Designing a minibinder for ribosomal protein uL30

The target is large ribosomal subunit protein uL30 from the DPANN group.

Target sequence: METKTNNNQNAEPKTAKIAVIRVRGDVGLHPRVRTAFRILKLYKKNYCIIINNSPSLIGTLKTIKDHVTFGELDKDTFLKLLEKKARLPGDEQLTEEYLKQKTKMDFKQFTDGFFSFKTELKDVPGMKTFFRLHPPIGGFERGGIKKGFAEGGALDYRGKEINRLILRMIN

Starting binder sequence: QNEEEMERLEEALERLDKIEELFYEFYEEGGGNSEELRRLYKEFEKMSANMDDRMEELIYRLEESQ

The predicted pose of the binder on its target:
């Protein structure tokens, strides 16, 4: 899956931001998978969450790996997610004015803080911590939603390819 | 019983989700330049998102009552 053992980065190792997208729907879900989706707030197909790669969350990913795709999120993609898909109660779009009022940061500053692990999505009052994405333009990989990414399908770990997929799901 | 009713509800919601996807695909295929169609899709999207929120609240309450 990941290269988490790449600890060559000085005295301050950092966790990665992992985007997780649910690609399979509700029919036929094993109870353990359904419980994991509820805990992670992946309530519906095409929902996206962002997690840190903590041991407990990685374990939960293993439980759902046959129903999701995931990989390392970059700043540019997150900024677009925030601008286009961040939502408040009543499905109101998050505005930069609201963000500045509640956090004293604009979108760019919030993004920088998020990737420095100084801010979290829950720091924005009322903002949902999951994102409702559209189906990807061009569809998922030709191998379909029952095979892993390494095998030409849509599932499981895809590394930084997650960013290209997200960009096809947010226009 | 309750389990059967929840399964039927989940199947119905899956069908609504597919309708939503078809509407989005139609919008993407050529409706994106029409301001009226864009507005209509946004209204549909907002209604769908609010329904999802209400459904999650209901499911949460039902699971707590077990």
């Amino acid at each position: 899956m990941e290269t988490k053992t790449n600890n060559n980065q000085n005295a301050e190792p950092k966790t990665a931001k992992i985007a997780v997208i649910r690609v399979r729907g509700d029919v036929g879900l094993h109870p353990r998978v359904r419980t994991a989706f509820r805990i992670l707030k992946l309530y519906k197909k095409n929902y996206c969450i962002i997690i840190n790669n903590s041991p407990s969350l990685i374990g939960t990913l293993k439980t759902i790996k046959d129903h999701v795709t995931f990989g390392e999120l970059d700043k540019d993609t997150f900024l677009k997610l925030l601008e286009k898909k961040a939502r408040l109660p009543g499905d109101e779009q998050l505005t930069e004015e609201y963000l500045k009022q509640k956090t004293k940061m604009d979108f760019k500053q919030f993004t920088d803080g998020f990737f420095s692990f100084k801010t979290e999505l829950k720091d924005v009052p009322g903002m949902k911590t999951f994102f409702r994405l559209h189906p990807p333009i061009g569809g998922f990989e030709r191998g379909g939603i029952k095979k892993g990414f390494a095998e030409g399908g849509a599932l499981d770990y895809r590394g930084k390819e997650i960013n290209r997929l997200i960009l096809r799901m947010i226009n | 019983q309750n389990e059967e009713e929840m399964e039927r509800l989940e199947e119905a919601l899956e069908r609504l989700d597919k309708i939503e996807e078809l509407f989005y695909e139609f919008y993407e295929e050529g409706g994106g330049n029409s301001e009226e169609l864009r507005r209509l899709y946004k209204e549909f999207e907002k209604m769908s998102a609010n329904m999802d929120d209400r459904m999650e609240e209901l499911i949460y309450r039902l699971e707590e009552s077990q």

All structures and binding changes described here are computed predictions, not laboratory measurements.

1. What does E21Q do in helix 1 of the starting binder? Result: Predicted binding is reduced. E21 forms a salt bridge with target K45 and rests against target P135, while the variant cannot be placed reliably on the target. Glutamine keeps the size but drops the charge, which suggests that the charge matters. The starting design remains the current lead.

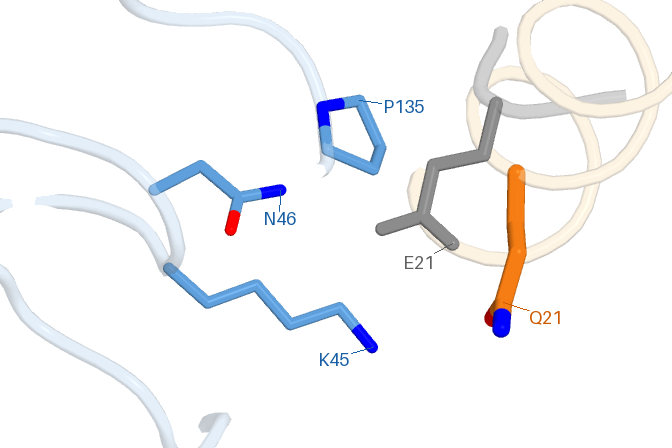
E21Q near target K45, N46 and P135, with the old side chain in gray, the new one in orange and target residues in blue. Throughout, dashed lines are the polar contacts of just the one model drawn; the description keeps to bonds found in a majority of the models.

2. How does K46H, in binder helix 2, fare? Result: Predicted binding is essentially unchanged. The lysine's salt bridge with target E92 gives way to a histidine that lies against target D91 and hydrogen-bonds to it. One contact seems to compensate for the other, and the substitution is not kept.

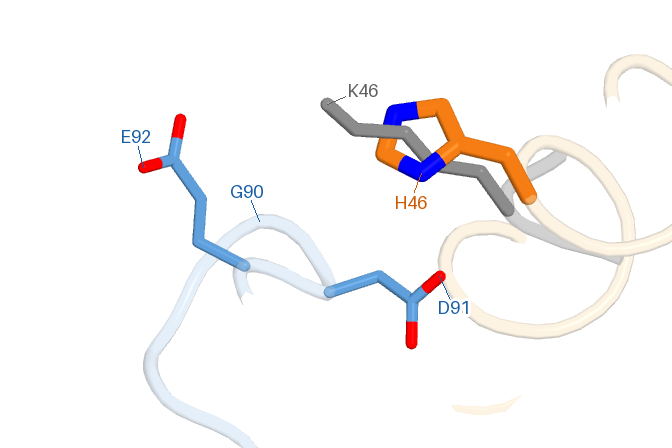
K46H beside target G90, D91 and E92.

3. What happens with E21A in binder helix 1? Result: Computed binding goes down, and no dependable complex emerges. Alanine cannot pair with target K45 and offers less surface to target P135. Since glutamine also falls short here, the missing negative charge is the simplest shared explanation.

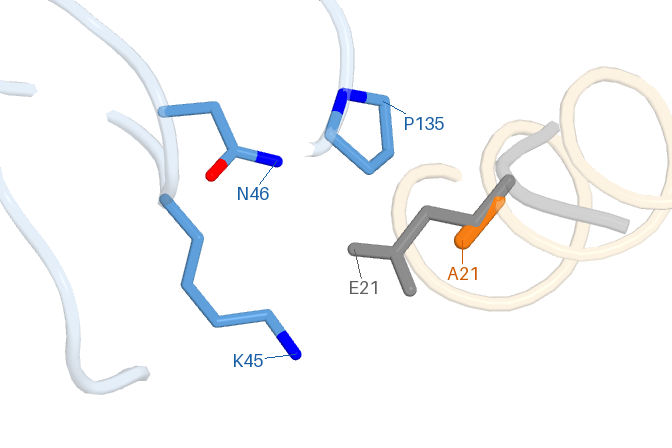
E21A with target K45, N46 and P135.

4. What is the effect of E14K, a charge reversal in binder helix 1? Result: It is computed to be unfavorable. E14 hydrogen-bonds to the backbone of target D26, despite lying near that residue's negative side chain. Lysine would remove the repulsion but cannot accept a hydrogen bond, which may matter more. Its own contacts are uncertain.

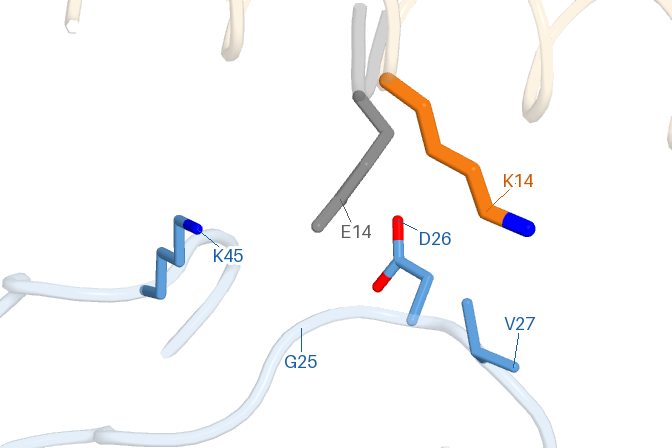
E14K among target G25, D26, V27 and K45.

5. How does the binder respond to A49Y in helix 2? Result: Predicted binding is reduced. A49 nestles against target D91 and R132, and its backbone hydrogen-bonds to the latter. The variant has no clear binding position, possibly because a tyrosine ring crowds this close approach.

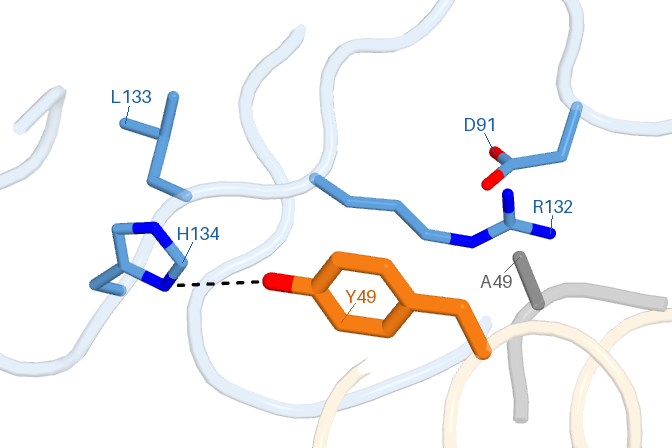
A49Y next to target D91, R132, L133 and H134.

6. What comes of K46Q in binder helix 2? Result: Computed binding goes down. Neutral glutamine cannot keep the salt bridge to target E92, and the modelled complex is too uncertain to show a replacement. Histidine gives up the same bridge at no evident cost, so its contact with target D91 may supply something glutamine does not.

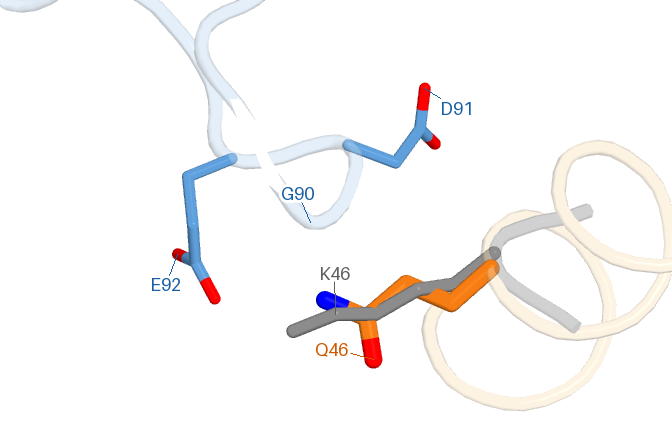
K46Q alongside target G90, D91 and E92.

7. What does A49W do in binder helix 2? Result: The substitution is computed to be unfavorable. Alanine fits closely against target D91 and R132, whereas the tryptophan design finds no convincing fit. Together with the tyrosine result, this points to limited room.

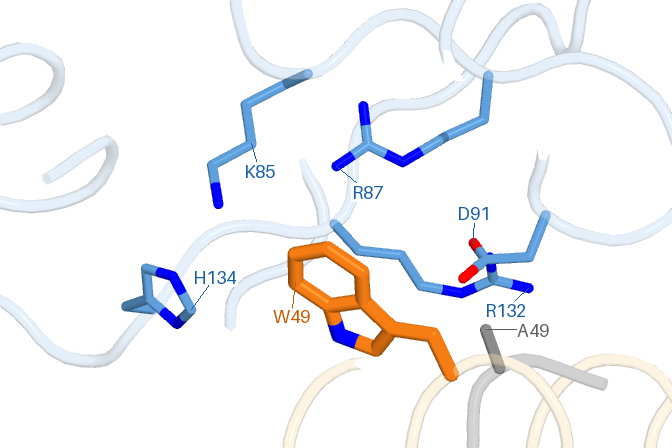
A49W with target K85, R87, D91, R132 and H134.

8. How does E10D, in binder helix 1, compare with the current lead? Result: Predicted binding is reduced. E10 makes a salt bridge with target R34. Aspartate has the same charge but is one carbon shorter, so reach may be the issue, although the variant's placement is too doubtful to confirm it.

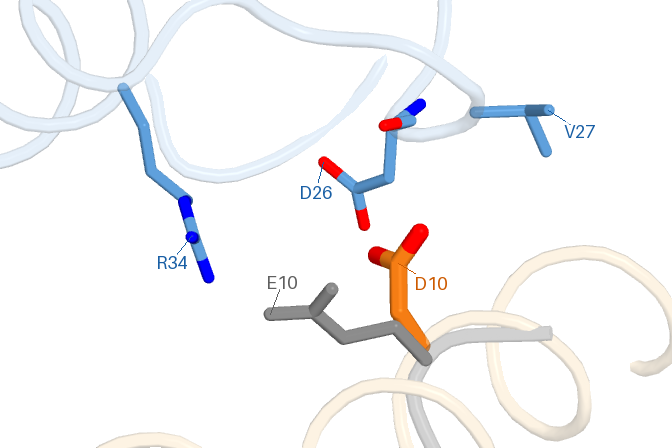
E10D overlaid on the earlier design's pose, with target D26, V27 and R34.

9. What follows from N50S in binder helix 2? Result: Computed binding goes down. N50 lies against G90 in a target loop, and the serine design has no trustworthy bound arrangement. The smaller side chain may fail to cover the backbone that glycine leaves exposed.

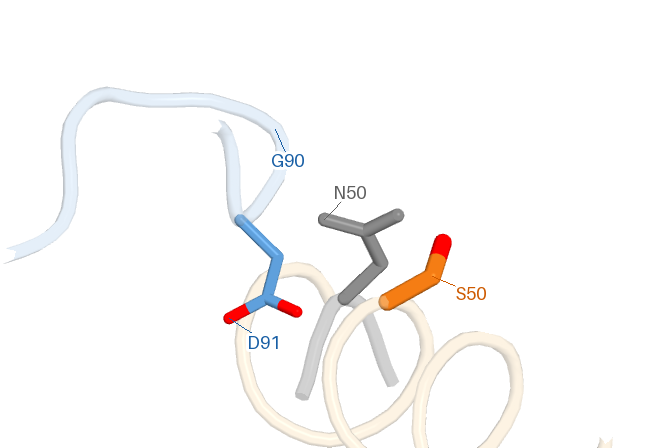
N50S near target G90 and D91.

10. What happens when binder helix 1 takes E20W? Result: The change is computed to be unfavorable. E20 pairs with the positive charge of target K44, and with tryptophan the binder's position becomes unclear. A large neutral ring appears to be a poor exchange for that salt bridge.

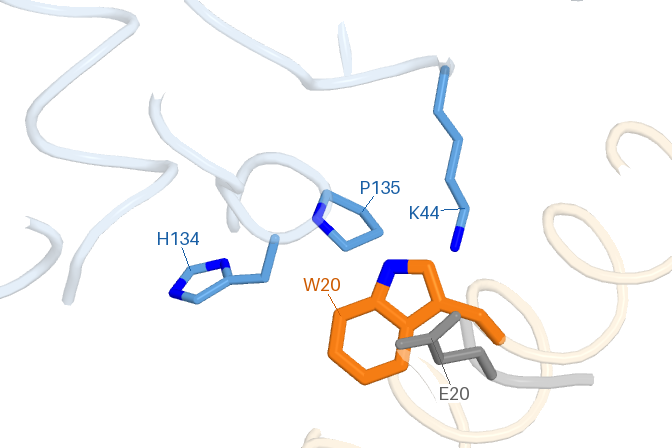
E20W beside target K44, H134 and P135.

11. What is the effect of E25R, a charge reversal in binder helix 1? Result: Predicted binding is greatly improved, and this design becomes the current lead. Neither side chain makes a lasting contact with the target, but the binder shifts. Binder E3 gains a salt bridge with target R38, binder M6 settles against the same arginine, and binder L13 meets target Y43. Binder E21 leaves target P135, and binder Y41 and E45 lose their hydrogen bonds to target H134. The benefit seems indirect, and the contacts do not reveal why the shift occurs.

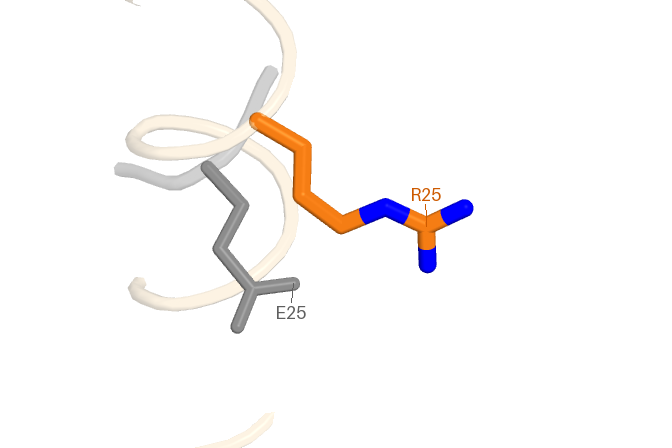
E25R with the old binder overlaid on the new pose and no target residue near enough to draw.

12. How does E5I, near the start of binder helix 1, fare? Result: Computed binding goes down sharply. E5 has no consistent partner on the target, and the isoleucine design cannot be positioned with any certainty. The contacts leave this loss unexplained.

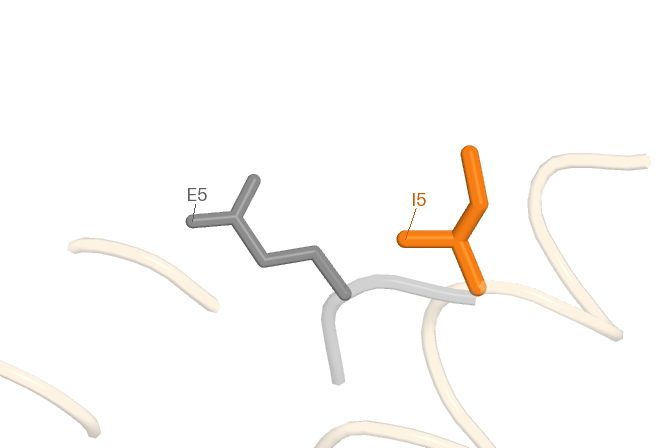
E5I overlaid on the earlier design's pose, with no target residue close enough to show.

13. What does D52V do in binder helix 2? Result: Predicted binding is reduced. Both side chains sit against target Y43, Y47 and F130, but only aspartate hydrogen-bonds to target Y47 and forms a salt bridge with target R132. Binder E56 gains contact with target F130, while binder L13, Y41 and E45 lose contacts with target Y43, H134 and K85, respectively. Despite its aromatic lining, this site appears to need the polar interactions.

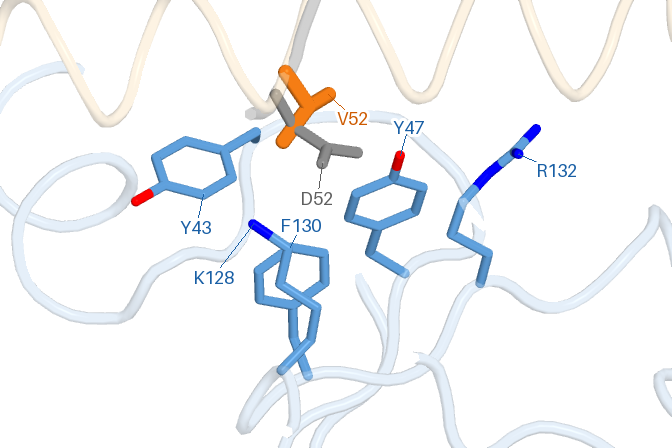
D52V among target Y43, Y47, K128, F130 and R132.

14. What comes of E20R in binder helix 1? Result: It is computed to be strongly unfavorable. In the current lead, E20 forms a salt bridge with target K44 and touches target P135. The variant yields no reliable complex, plausibly because arginine repels that lysine. Both this and the tryptophan result are consistent with a need for negative charge.

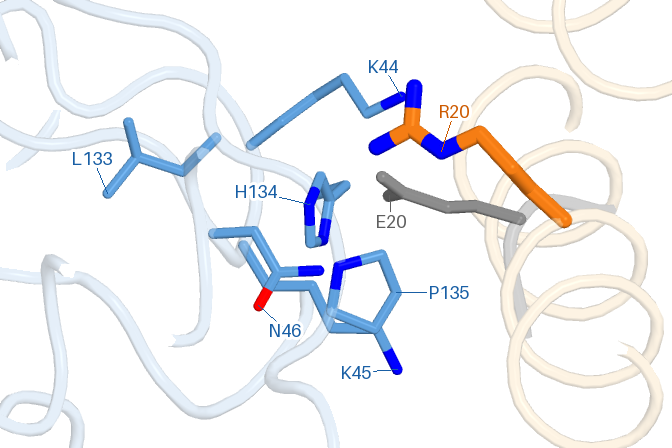
E20R with target K44, K45, N46, L133, H134 and P135.

15. How does the binder respond to A49L in helix 2? Result: Predicted binding is greatly reduced. A49 still rests on target D91 in the current lead, while the leucine design has no well-defined position. Leucine, tyrosine and tryptophan all do worse than alanine, suggesting that bulk is the problem, with or without a ring.

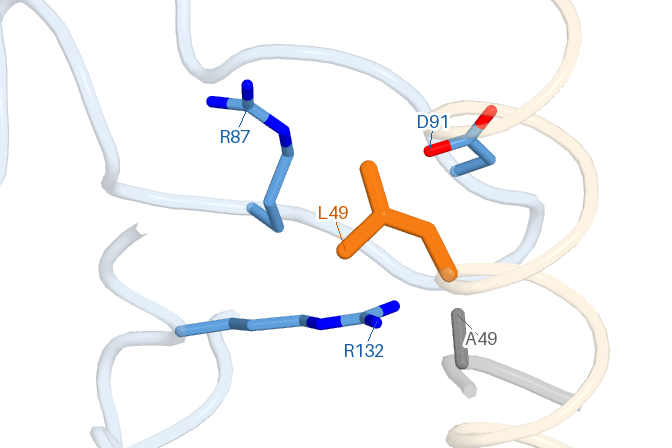
A49L next to target R87, D91 and R132.

16. What happens with E56L in binder helix 2? Result: Computed binding goes down. E56 forms salt bridges with target K41 and K128, and both touches and hydrogen-bonds to target Y43. Leucine offers only nonpolar contact with target K41, K128 and F130. Binder D52 picks up a bridge to target K128, and binder S48 loses touch with target K44. The new contacts apparently cannot replace the glutamate's polar network.

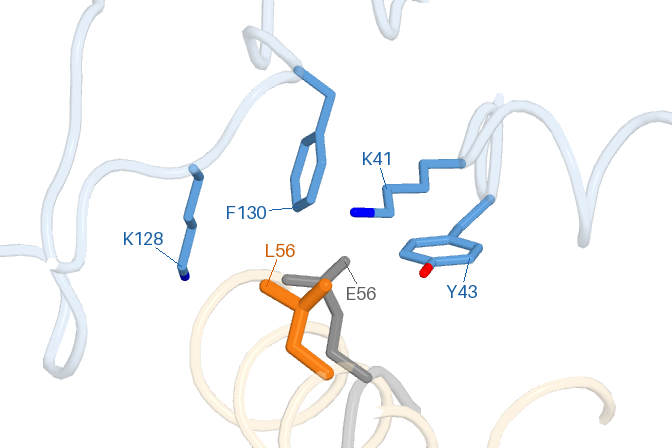
E56L among target K41, Y43, K128 and F130.

17. What follows from Y60E, late in binder helix 2? Result: Computed binding goes up, and Y60E joins E25R in the current lead. Neither tyrosine nor glutamate holds a steady contact with the target. Elsewhere, binder E45 switches its salt bridge from target K85 to R87 and comes against target D91, while binder S48 and D52 lose their packing with target K44 and Y47, respectively. Extra negative charge may suit this largely basic site, but no direct contact explains the gain.

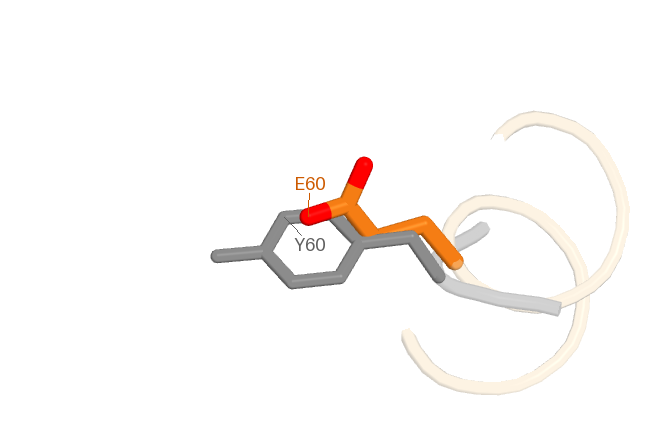
Y60E, with no target residue near enough to draw.

18. How does I59M, in binder helix 2, compare with the current lead? Result: Predicted binding is about the same, and the substitution is not carried forward. Isoleucine leans on target Y43, whereas methionine only grazes target R38. That particular contact with the tyrosine therefore seems dispensable.

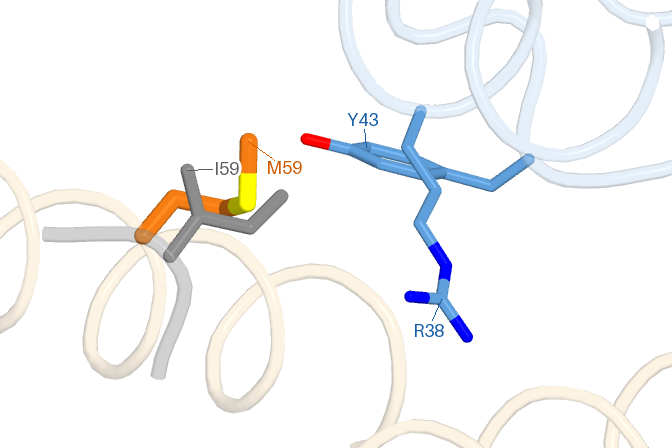
I59M near target R38 and Y43.

19. What does Y41S do in binder helix 2? Result: The substitution is computed to be favorable and is added to the current lead. Y41 hydrogen-bonds to the backbone of target L133 and lies against target H134, while serine just brushes that histidine. Removing the ring might let neighboring residues settle more comfortably, but the contacts alone do not account for the improvement.

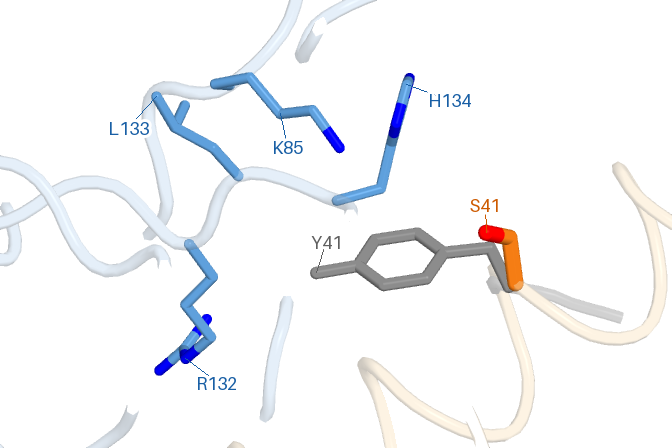
Y41S with target K85, R132, L133 and H134.

The best design overall is E25R/Y41S/Y60E. Its predicted binding is greatly improved over the start, and its interface is modelled with confidence.

Final binder sequence: QNEEEMERLEEALERLDKIEELFYRFYEEGGGNSEELRRLSKEFEKMSANMDDRMEELIERLEESQ

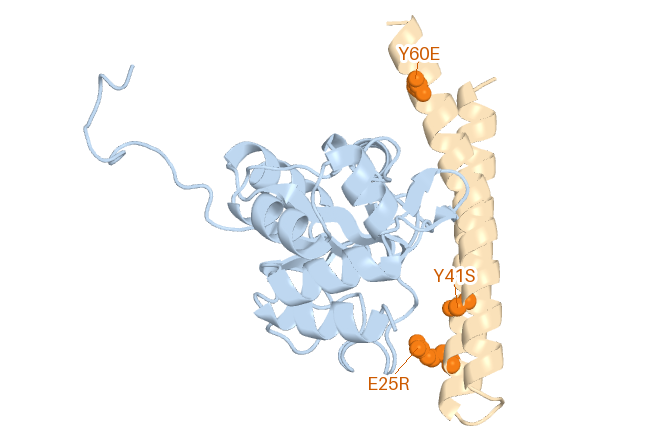
The final complex, with the target in pale blue, the binder in pale orange and the side chains of E25R/Y41S/Y60E as orange spheres.

What does this target want from a binder? The predictions favor acidic side chains that reach its lysines and arginines. On binder helix 1, that means glutamates at 10, 20 and 21, facing target R34 and R38, K44, and K45, respectively, plus E14 to bond with the backbone of target D26. On helix 2, they favor D52 for target Y47 and R132, and E56 for target K41, Y43 and K128. Binder position 49 does best as a small alanine against target D91. In the starting design, asparagine is also preferred to serine at 50, and lysine or histidine to glutamine at 46.

The final model adds nonpolar contacts from binder L13 and M55 to target Y43, and from binder Y24 to target H134, P135 and I137, though no substitution tests these.

The predictions argue against bulk at binder position 49, a shorter acid at 10, lysine at 14, loss of negative charge at 20 or 21, and hydrophobic replacements at 52 or 56. They favor arginine at 25, serine at 41 and glutamate at 60, all of which touch the target little or not at all. Such positions deserve attention but are not automatically safe to change, as the steep fall in computed binding with E5I shows.